Scientist: This site is a patchwork. Lysines sit close to glutamates, and between them run strands carrying tyrosine and greasy side chains. A binder has to answer each charge with its opposite while still burying something oily. What is the target, and where do we start?

Colleague: It is a YbjN domain-containing protein from a Cyclobacteriaceae bacterium, and the binder is a nanobody. The structures are computed models, and every verdict on binding comes from a prediction model's scoring of the interface, not from a measurement. Whether any of these designs really binds is unknown.

Target sequence: MKVVEIVKAYAESIEAKYSSYDETKAAVIVPIGQHRHQTVLAELRNINGVPYISLTSKISNKEAIKDKDIYERQKNLLFGKLVIEKDYLEIRAYLENTMSHDLIKEVFNEIAAFADIYEKKYTGKDIF

Starting nanobody: EVQLVESGGGLVQAGGSLRLSCVASGITFNLLEVAWYRQPPGNERDWVATIDVGSTQYADSVKGRFTVSRDNAKNTLYLQMNSLEPEDTATYYCWDWFGEIWGQGTLVTVSS

Computed backbone of the complex, before any changes:
């Protein structure tokens, strides 16, 4: 399972733009709603000598978080987890080698949709 | 091959304004998710603002005074800084979240 091929397949299935930095990192711009998008980064990671592909989307810098109930939000996620890395609150999931293409698409969709939702909830940004 | 280059720093009097630029190359511009950081002399880098595809976020210390924006035609991201204070003196960096790439920085000095 290659990072660029997974991102390309998903991006083409939703007619979205994608690009890569190299064979280990690629991203897709997922349309969420009118004029809103979320970027999902696919990255090859090594965990205890075993390669995995992670899907990650950025929610906010940790200093912009206004909501103190972050752990309660974990319950809404089927695949992803909320993590803090590189000073950012992120939502991340790992793909298993046996996942079907349909299941991988569901993981991408969850990561993108909830990153958008949580960004609005946690940063206190008023879109009105 | 992704590169970020900041510019627009300089000396400005308190209360003044300055616009910083971050020019990106080597990646599709719409994939850039950039944070602005600043490093005051002798201190750690502090987060200032983030701009991604559809949203902006600001540190409380700059909210209402600083605005991030992007110009797709120029592959450039901007930090507009208004009502500058001596405490805003720092080297300002742009940082690409996706690629984990820093620019070289541009110095802003705010005199009283």
């Amino acid at each position: 399972m290659k990072v660029v091929e997974i991102v390309k397949a998903y991006a083409e299935s939703i007619e979205a733009k994608y690009s890569s930095y190299d064979e280990t990192k690629a991203a897709v711009i997922v349309p969420i709603g009118q004029h809103r998008h979320q970027t999902v980064l696919a990255e090859l990671r090594n965990i205890n000598g075993v390669p995995y592909i992670s899907l990650t989307s950025k929610i906010s810098n940790k200093e912009a978080i206004k909501d103190k109930d972050i752990y309660e939000r974990q319950k809404n996620l089927l695949f992803g987890k909320l993590v803090i890395e590189k000073d950012y609150l992120e939502i991340r999931a790992y793909l298993e080698n046996t996942m079907s293409h349909d299941l991988i698409k569901e993981v991408f969709n969850e990561i993108a949709a909830f990153a958008d939702i949580y960004e609005k909830k946690y940063t206190g940004k008023d879109i009105f | 091959e992704v590169q970020l280059v900041e510019s627009g720093g300089g000396l400005v009097q308190a209360g003044g304004s300055l616009r910083l630029s971050c020019v990106a190359s080597g990646i599709t511009f719409n994939l850039l998710e950039v944070a602005w950081y600043r490093q005051p002399p002798g201190n750690e880098r502090d987060w200032v603002a983030t701009i991604d595809v559809g949203s902006t976020q600001y540190a409380d210390s700059v909210k209402g005074r600083f605005t991030v924006s992007r110009d797709n035609a120029k592959n450039t991201l901007y930090l507009q800084m208004n009502s500058l204070e001596p405490e805003d003196t720092a080297t300002y960096y742009c940082w690409d979240w996706f690629g984990e790439i820093w620019g070289q920085g541009t110095l802003v000095t705010v005199s009283s």

Residues are numbered straight along each chain, not by an antibody scheme. The starting design is the first baseline, and a variant replaces it only if it is predicted to bind better.

Scientist: Trial 1 makes four replacements: S55Y and Q57K in CDR2, W97N and G99L in CDR3. Do they undermine what the baseline already does well?

Colleague: Yes, the prediction is that they undermine it, and the baseline stays. Binder Trp97 packs on target Leu41, Thr56, Lys58 and Tyr88 and hydrogen-bonds to Glu90, while Ser55 and Gln57 both hydrogen-bond to target Glu119. The variant has no reliably modelled pose, so its new contacts can't be read. A likely factor is that Asn97 is too small and polar to replace the broad tryptophan surface, though four changes came together.

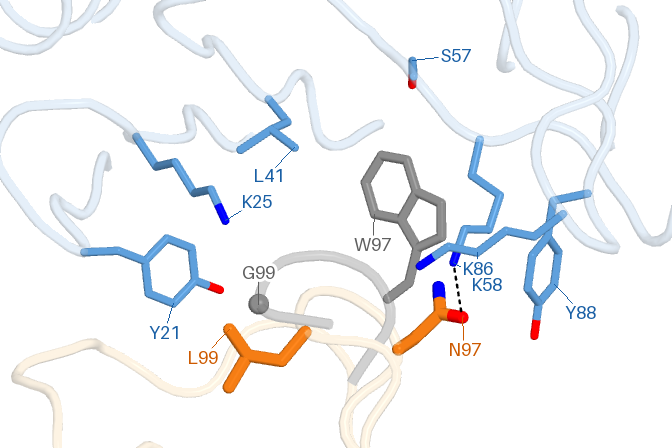
W97N and G99L near target Tyr21, Leu41, Lys58 and Tyr88, with the old side chains in gray, the new ones in orange and the target's residues in blue. Here and below, any dashes link polar atoms that lie close in one sampled model; the description keeps to bonds found in a majority of the models.

Scientist: Trial 2 puts L31F in CDR1, D52E in CDR2 and W97S in CDR3. Does that make a better binder?

Colleague: No, a worse one by prediction, so the baseline stands. Leu31 packs on target Ser19, Ala27 and Ile29, Asp52 forms a salt bridge with target Lys58, and Trp97 is the broad contact we just met. Again the variant's placement is uncertain. Serine at 97 would give up nearly all the aromatic surface, which may matter most, but the trial doesn't separate it from the other two.

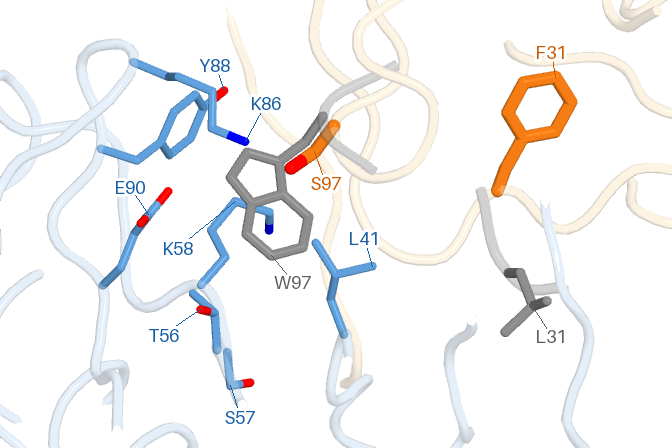
L31F and W97S laid onto the earlier design's pose, near target Leu41, Lys58, Tyr88 and Glu90.

Scientist: Trial 3 swaps an acid for a shorter one, E33D in CDR1, and an amide for an acid, Q57E in CDR2. What does that do to the interaction?

Colleague: It is predicted to tighten it, and this variant becomes the baseline. Asp33 keeps the salt bridge with target Lys58 but loses a hydrogen bond to Thr39. Glu57 gives up its hydrogen bond to target Glu119, holds the one to the backbone of Asn61, and now bonds to Ser60 and packs on Ala64. Elsewhere, binder Tyr37 gains a hydrogen bond to target Asp87. The gain may reflect this rearranged polar network, with neither replacement singled out.

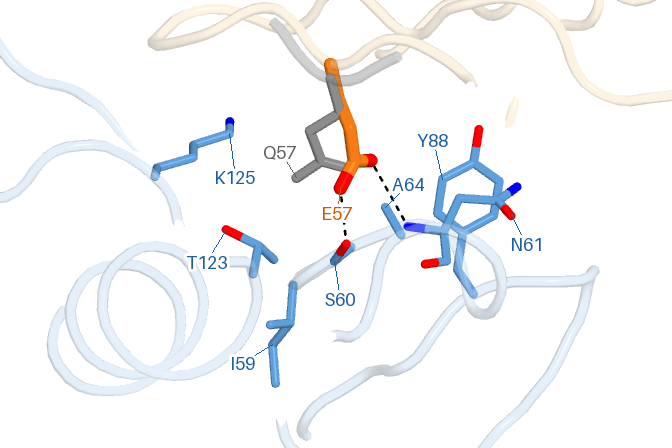
Q57E near target Ser60, Asn61, Ala64 and Thr123.

Scientist: Trial 4 has F29Y in CDR1, with V53P and G54S side by side in CDR2. What is the net effect on binding?

Colleague: A net gain, as modelled, and all three are carried forward. Phe29 had no steady contact, whereas Tyr29 packs on target Ser19 and Tyr21. Pro53 keeps the packing on target His37 but drops Ile29. Ser54 comes near Arg36 and His37 without a firm contact. There are costs too: binder Val2 and Ile27 let go of Tyr21. The new aromatic contact at 29 is a plausible contributor, not a proven one.

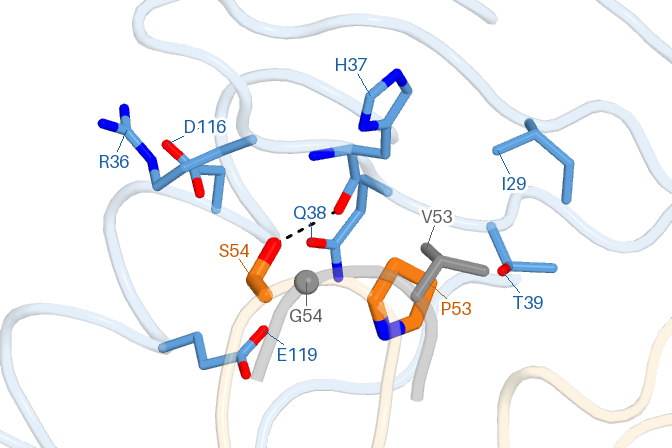
V53P and G54S near target Ile29, Arg36, His37 and Glu119.

Scientist: Trial 5 offers Y29N in CDR1, D52N in CDR2, and G99N and I101V in CDR3. Would this variant be preferred over the baseline?

Colleague: No, the baseline is predicted to bind far better, and it stays. At stake are Tyr29's packing on target Ser19 and Tyr21, Asp52's salt bridge with Lys58, and Ile101's packing on Tyr21. The variant's pose is not dependable. Asparagine carries no charge, so at 52 it cannot form that salt bridge, and at 29 it offers no aromatic ring. Either loss could contribute.

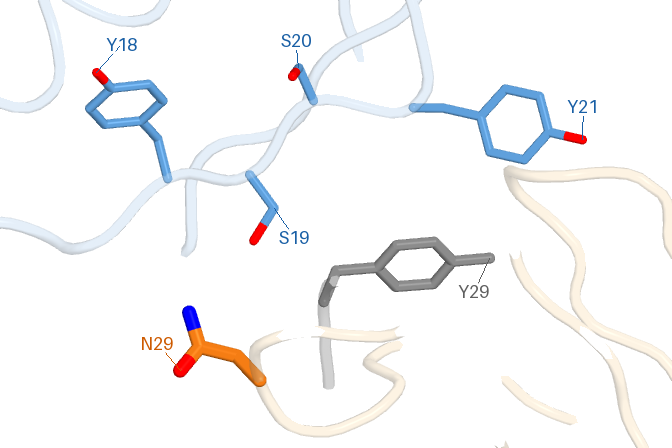
Y29N laid onto the earlier design's pose, near target Ser19, Ser20 and Tyr21.

Scientist: Trial 6 makes D52H in CDR2 and F98L, G99I and E100D in CDR3. True or false: binding to the target changes very little?

Colleague: False; binding is predicted to improve, and this is the new baseline. Asp52 bridged target Lys58 but sat close to the like-charged Glu119. His52 hydrogen-bonds to Lys58 and packs on both. Leu98 keeps only Leu41 from phenylalanine's wider set of contacts, while Ile99 now packs on Tyr21. Asp100 keeps the salt bridge with Lys86 and loses the one with Lys25. Easing the repulsion at Glu119 may help, but the four changes are not separated.

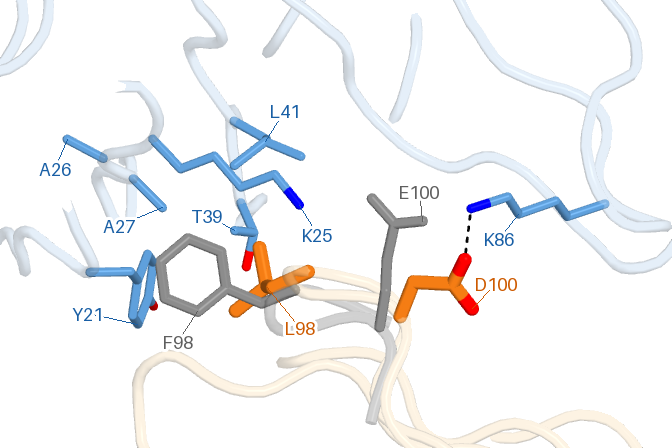
F98L and E100D near target Tyr21, Lys25, Leu41 and Lys86.

Scientist: Trial 7 stays in CDR2 with P53M and S55N. Do they undermine what the baseline does well?

Colleague: Yes, severely, according to the prediction, so neither is kept. Pro53 packs on target His37 and Gln38, and Ser55 hydrogen-bonds to Glu119. No trustworthy pose emerges for the variant. Both newcomers are larger than what they replace, so crowding is a possible reason, but the contacts can't confirm it.

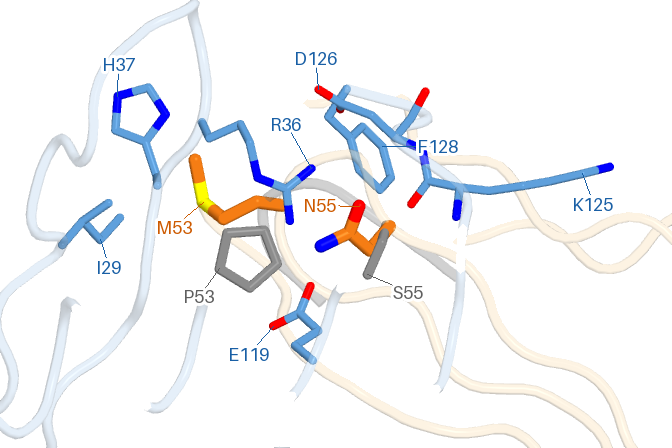
P53M and S55N laid onto the earlier design's pose, near target His37, Glu119 and Lys125.

Scientist: Trial 8 is in CDR1: L31A, plus D33E, which restores the starting residue at 33. Does it make a better binder?

Colleague: No, a much worse one by prediction, and the baseline holds. Leu31 has no steady target contact now, while Asp33 bridges target Lys58 and hydrogen-bonds to Thr39. Glutamate has the same charge and made both contacts in the starting design, so charge can't explain the drop. With no firm pose for the variant, the cause stays open.

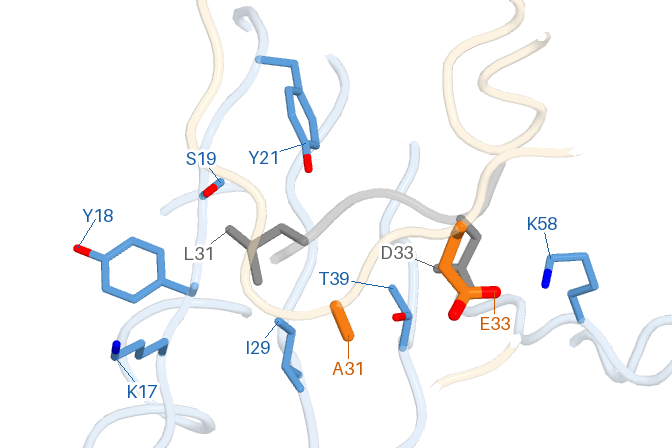
D33E and L31A laid onto the earlier design's pose, near target Ser19, Ile29, Thr39 and Lys58.

Scientist: Trial 9 combines T28K in CDR1, S55R and T56S in CDR2, and L98V in CDR3. What does it do to the interaction?

Colleague: It is expected to loosen it greatly, so the baseline stays. The modelled pose itself shifts, so contacts can't be matched one for one. Arg55 loses serine's hydrogen bond to target Glu119, packs on His35 and lies near Arg36. Val98 still packs on Leu41 and adds Tyr21, so lost contact there is not the obvious problem. Two positive charges close together, Arg55 and target Arg36, are one likely penalty.

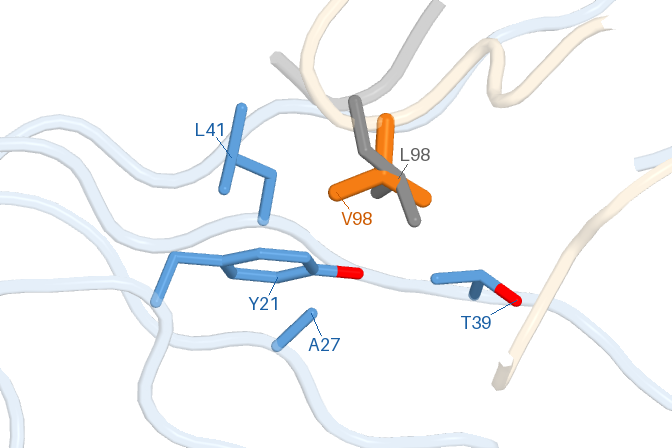
L98V near target Tyr21, Ala27, Thr39 and Leu41.

Scientist: Trial 10 brings in two large aromatics, N30F in CDR1 and L98W in CDR3. What is the net effect?

Colleague: A large net loss in predicted binding; both are dropped. Asn30 makes no steady contact, and Leu98 packs on target Leu41. The variant has no well-defined pose. Tryptophan is much bulkier than leucine and may not fit at 98, but N30F could equally be to blame.

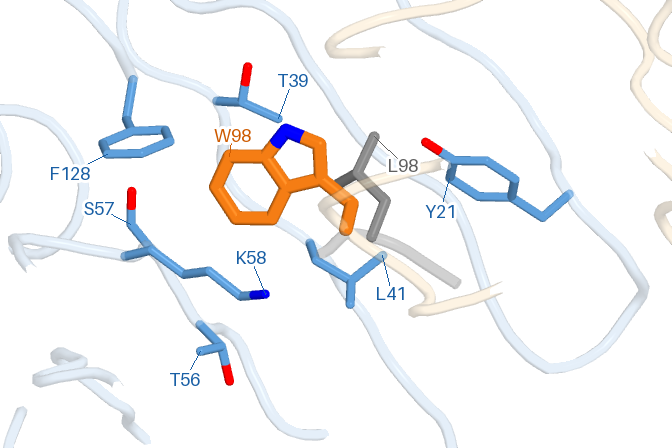
L98W near target Tyr21, Leu41, Lys58 and Phe128.

Scientist: Trial 11 places D33P in CDR1 and S54Y, S55G and E57D in CDR2. Would it be preferred over the baseline?

Colleague: No, the baseline is predicted to be far the stronger binder. Asp33 pairs with target Lys58, Ser54 packs on Arg36 and hydrogen-bonds to the backbone of His37, Ser55 bonds to Glu119, and Glu57 bonds to the backbone of Asn61. The variant's own contacts are unclear. Proline has no charge to offer Lys58, and glycine has no side chain to reach Glu119, so both changes are suspects.

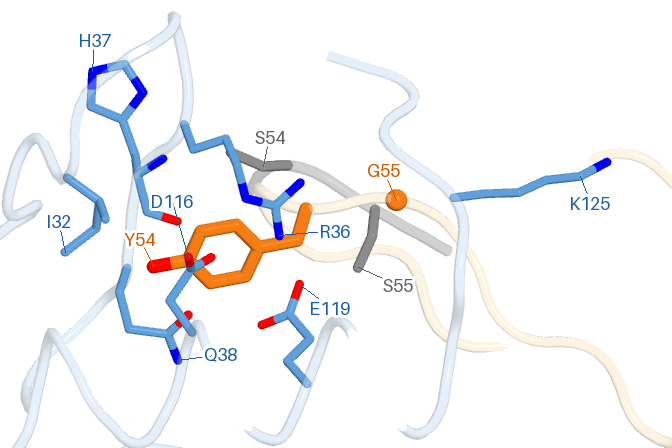
S54Y and S55G laid onto the earlier design's pose, near target Arg36, His37, Glu119 and Lys125.

Scientist: Trial 12 pairs V34M in CDR1 with Y58D at the end of CDR2. Neither old residue has a steady target contact. True or false: binding changes very little?

Colleague: False; it is predicted to improve, and both replacements enter the baseline. Asp58 forms a salt bridge with target Lys125. Nearby, Ile51 now packs on Ile127, Ser55 adds a hydrogen bond to Thr123, and Thr56 pairs backbone to backbone with Lys125. Met34 still touches nothing steadily. The new pairing of opposite charges is the likelier source of the gain, though V34M was not tested apart.

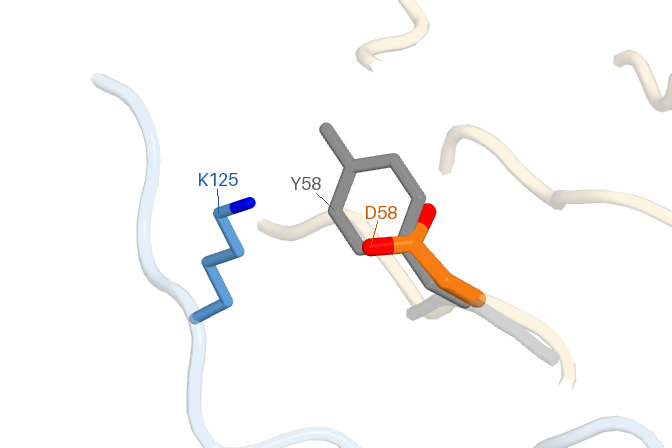
Y58D near target Lys125.

Scientist: Trial 13 tries D33V in CDR1 with S54L and S55G in CDR2. Do they undermine the baseline's strengths?

Colleague: Yes, and by a wide predicted margin, so the baseline is unchanged. Asp33 bridges target Lys58, Ser54 hydrogen-bonds to the backbone of His37, and Ser55 bonds to Glu119 and Thr123. The variant can't be placed with confidence. Valine and leucine bring only greasy surface and glycine brings no side chain, so none of the three can make those side-chain contacts.

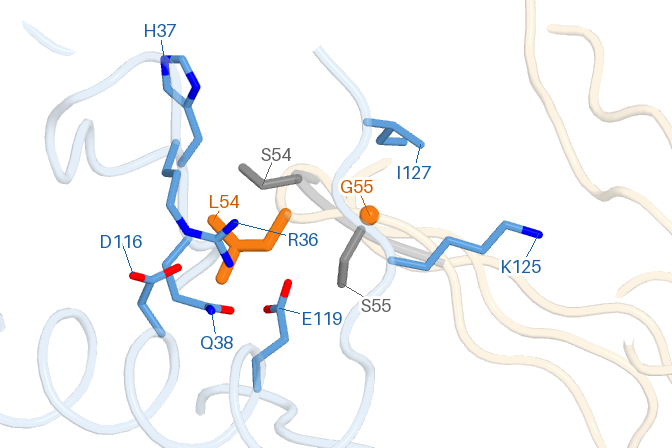
S54L and S55G laid onto the earlier design's pose, near target Arg36, His37, Glu119 and Ile127.

Scientist: Trial 14 spreads out: Y29V and D33T in CDR1, I51W in CDR2, L98Y in CDR3. Is it a better binder?

Colleague: No, a far worse one by prediction, and the baseline stays. The modelled pose changes. Thr33 keeps the hydrogen bond to target Thr39 but not the salt bridge with Lys58, and Trp51 loses Ile127. Val29 still packs on Tyr21, and Tyr98 touches more than leucine did, reaching Tyr21, Lys25 and Leu41. Added contact at 98 evidently does not rescue the whole; the missing charge at 33 is one probable cost.

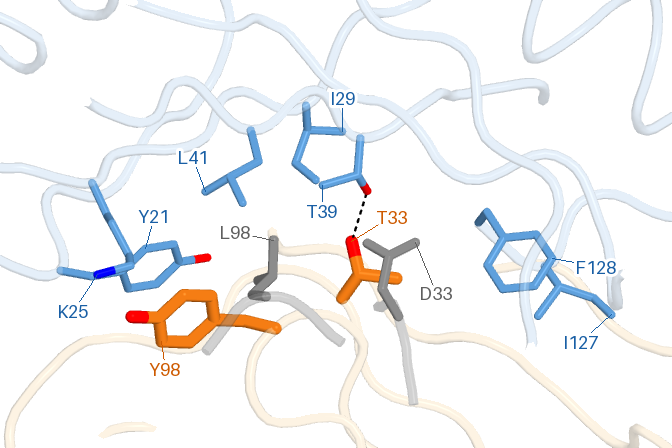
L98Y and D33T near target Tyr21, Lys25, Thr39 and Leu41.

Scientist: Trial 15 is H52D, which restores the starting residue at 52, with E57D, both in CDR2. What happens to the interaction?

Colleague: It is predicted to loosen considerably, so neither is adopted. Asp52 regains a salt bridge with target Lys58 but again sits close to Glu119, like charge near like. Asp57 loses glutamate's contacts with Ser60, Asn61 and Thr123. Around them, Ile51 releases Ile127 and Ser55 releases Thr123. Aspartate is shorter than glutamate, which may be why 57 no longer holds on.

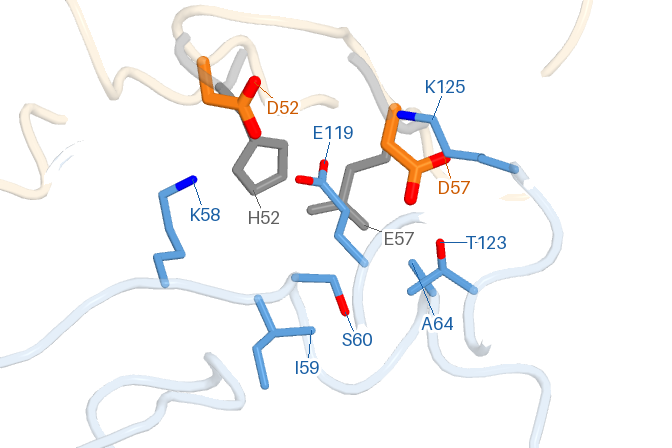
H52D and E57D near target Lys58, Ser60, Glu119 and Thr123.

Scientist: Trial 16 makes two small changes in CDR2, P53S and S54T. What is the net effect?

Colleague: A heavy net loss in predicted binding, and the baseline stands. Ser53 gains a hydrogen bond to the backbone of target His37 but no longer packs on Gln38. Thr54 still packs on Arg36 but loses its own bond to the His37 backbone, and binder His52 loses its hydrogen bond to Lys58. These shifts look modest beside so large a drop, so the contacts explain it only in part.

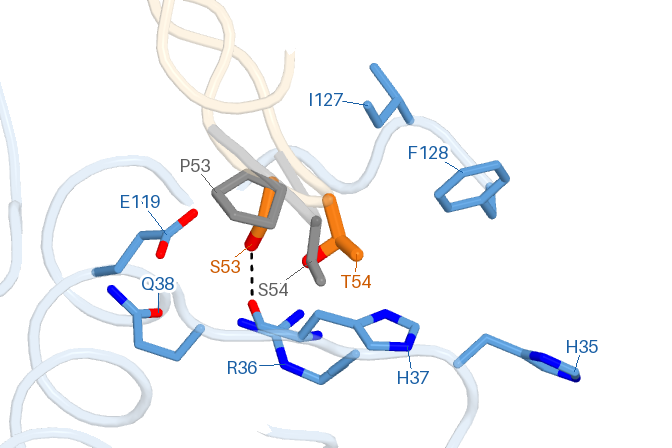
S54T and P53S near target Arg36, His37, Gln38 and Ile127.

Scientist: So which design ends up best?

Colleague: The one from trial 12, which is predicted to bind far better than the starting design.

Final nanobody: EVQLVESGGGLVQAGGSLRLSCVASGITYNLLDMAWYRQPPGNERDWVATIHPSSTEDADSVKGRFTVSRDNAKNTLYLQMNSLEPEDTATYYCWDWLIDIWGQGTLVTVSS

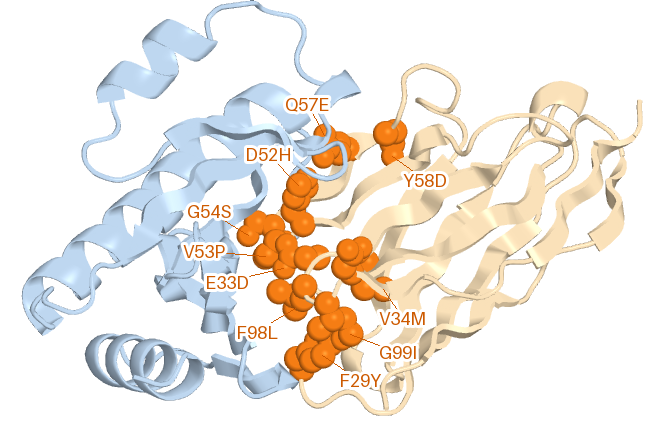
The whole final complex, with the target in pale blue, the binder in pale orange and the side chains that differ from the start as orange spheres.

Scientist: What, then, does this target want from a binder?

Colleague: The predictions favor matching its charges and keeping a few well-placed oily contacts. An acid at 33 answers target Lys58; proline, valine and threonine there all appear in losing sets. Aspartates at 58 and 100 answer Lys125 and Lys86. At 52, histidine serves both Lys58 and Glu119, and the sets that put aspartate, glutamate or asparagine there all lose, although aspartate did serve the earlier baselines.

For packing, they favor tryptophan at 97, against Leu41 and Lys58, with tyrosine at 29 and isoleucine at 99 on Tyr21. Leucine suits 98; valine, tryptophan and tyrosine there come only in losing sets.

In CDR2, keep Pro53 and Ser54 together beside His37, since changing just that pair costs a great deal. Keep a small serine at 55 for Glu119 and Thr123: tyrosine, asparagine, arginine and glycine all sit in losing sets. Keep glutamate at 57, where aspartate and lysine do no better.

Avoid positive charge near Arg36, bare acids crowding Glu119, and swaps that discard a charge facing a lysine. Hold all this with some doubt: every trial changed at least two residues, so no single position is proven on its own.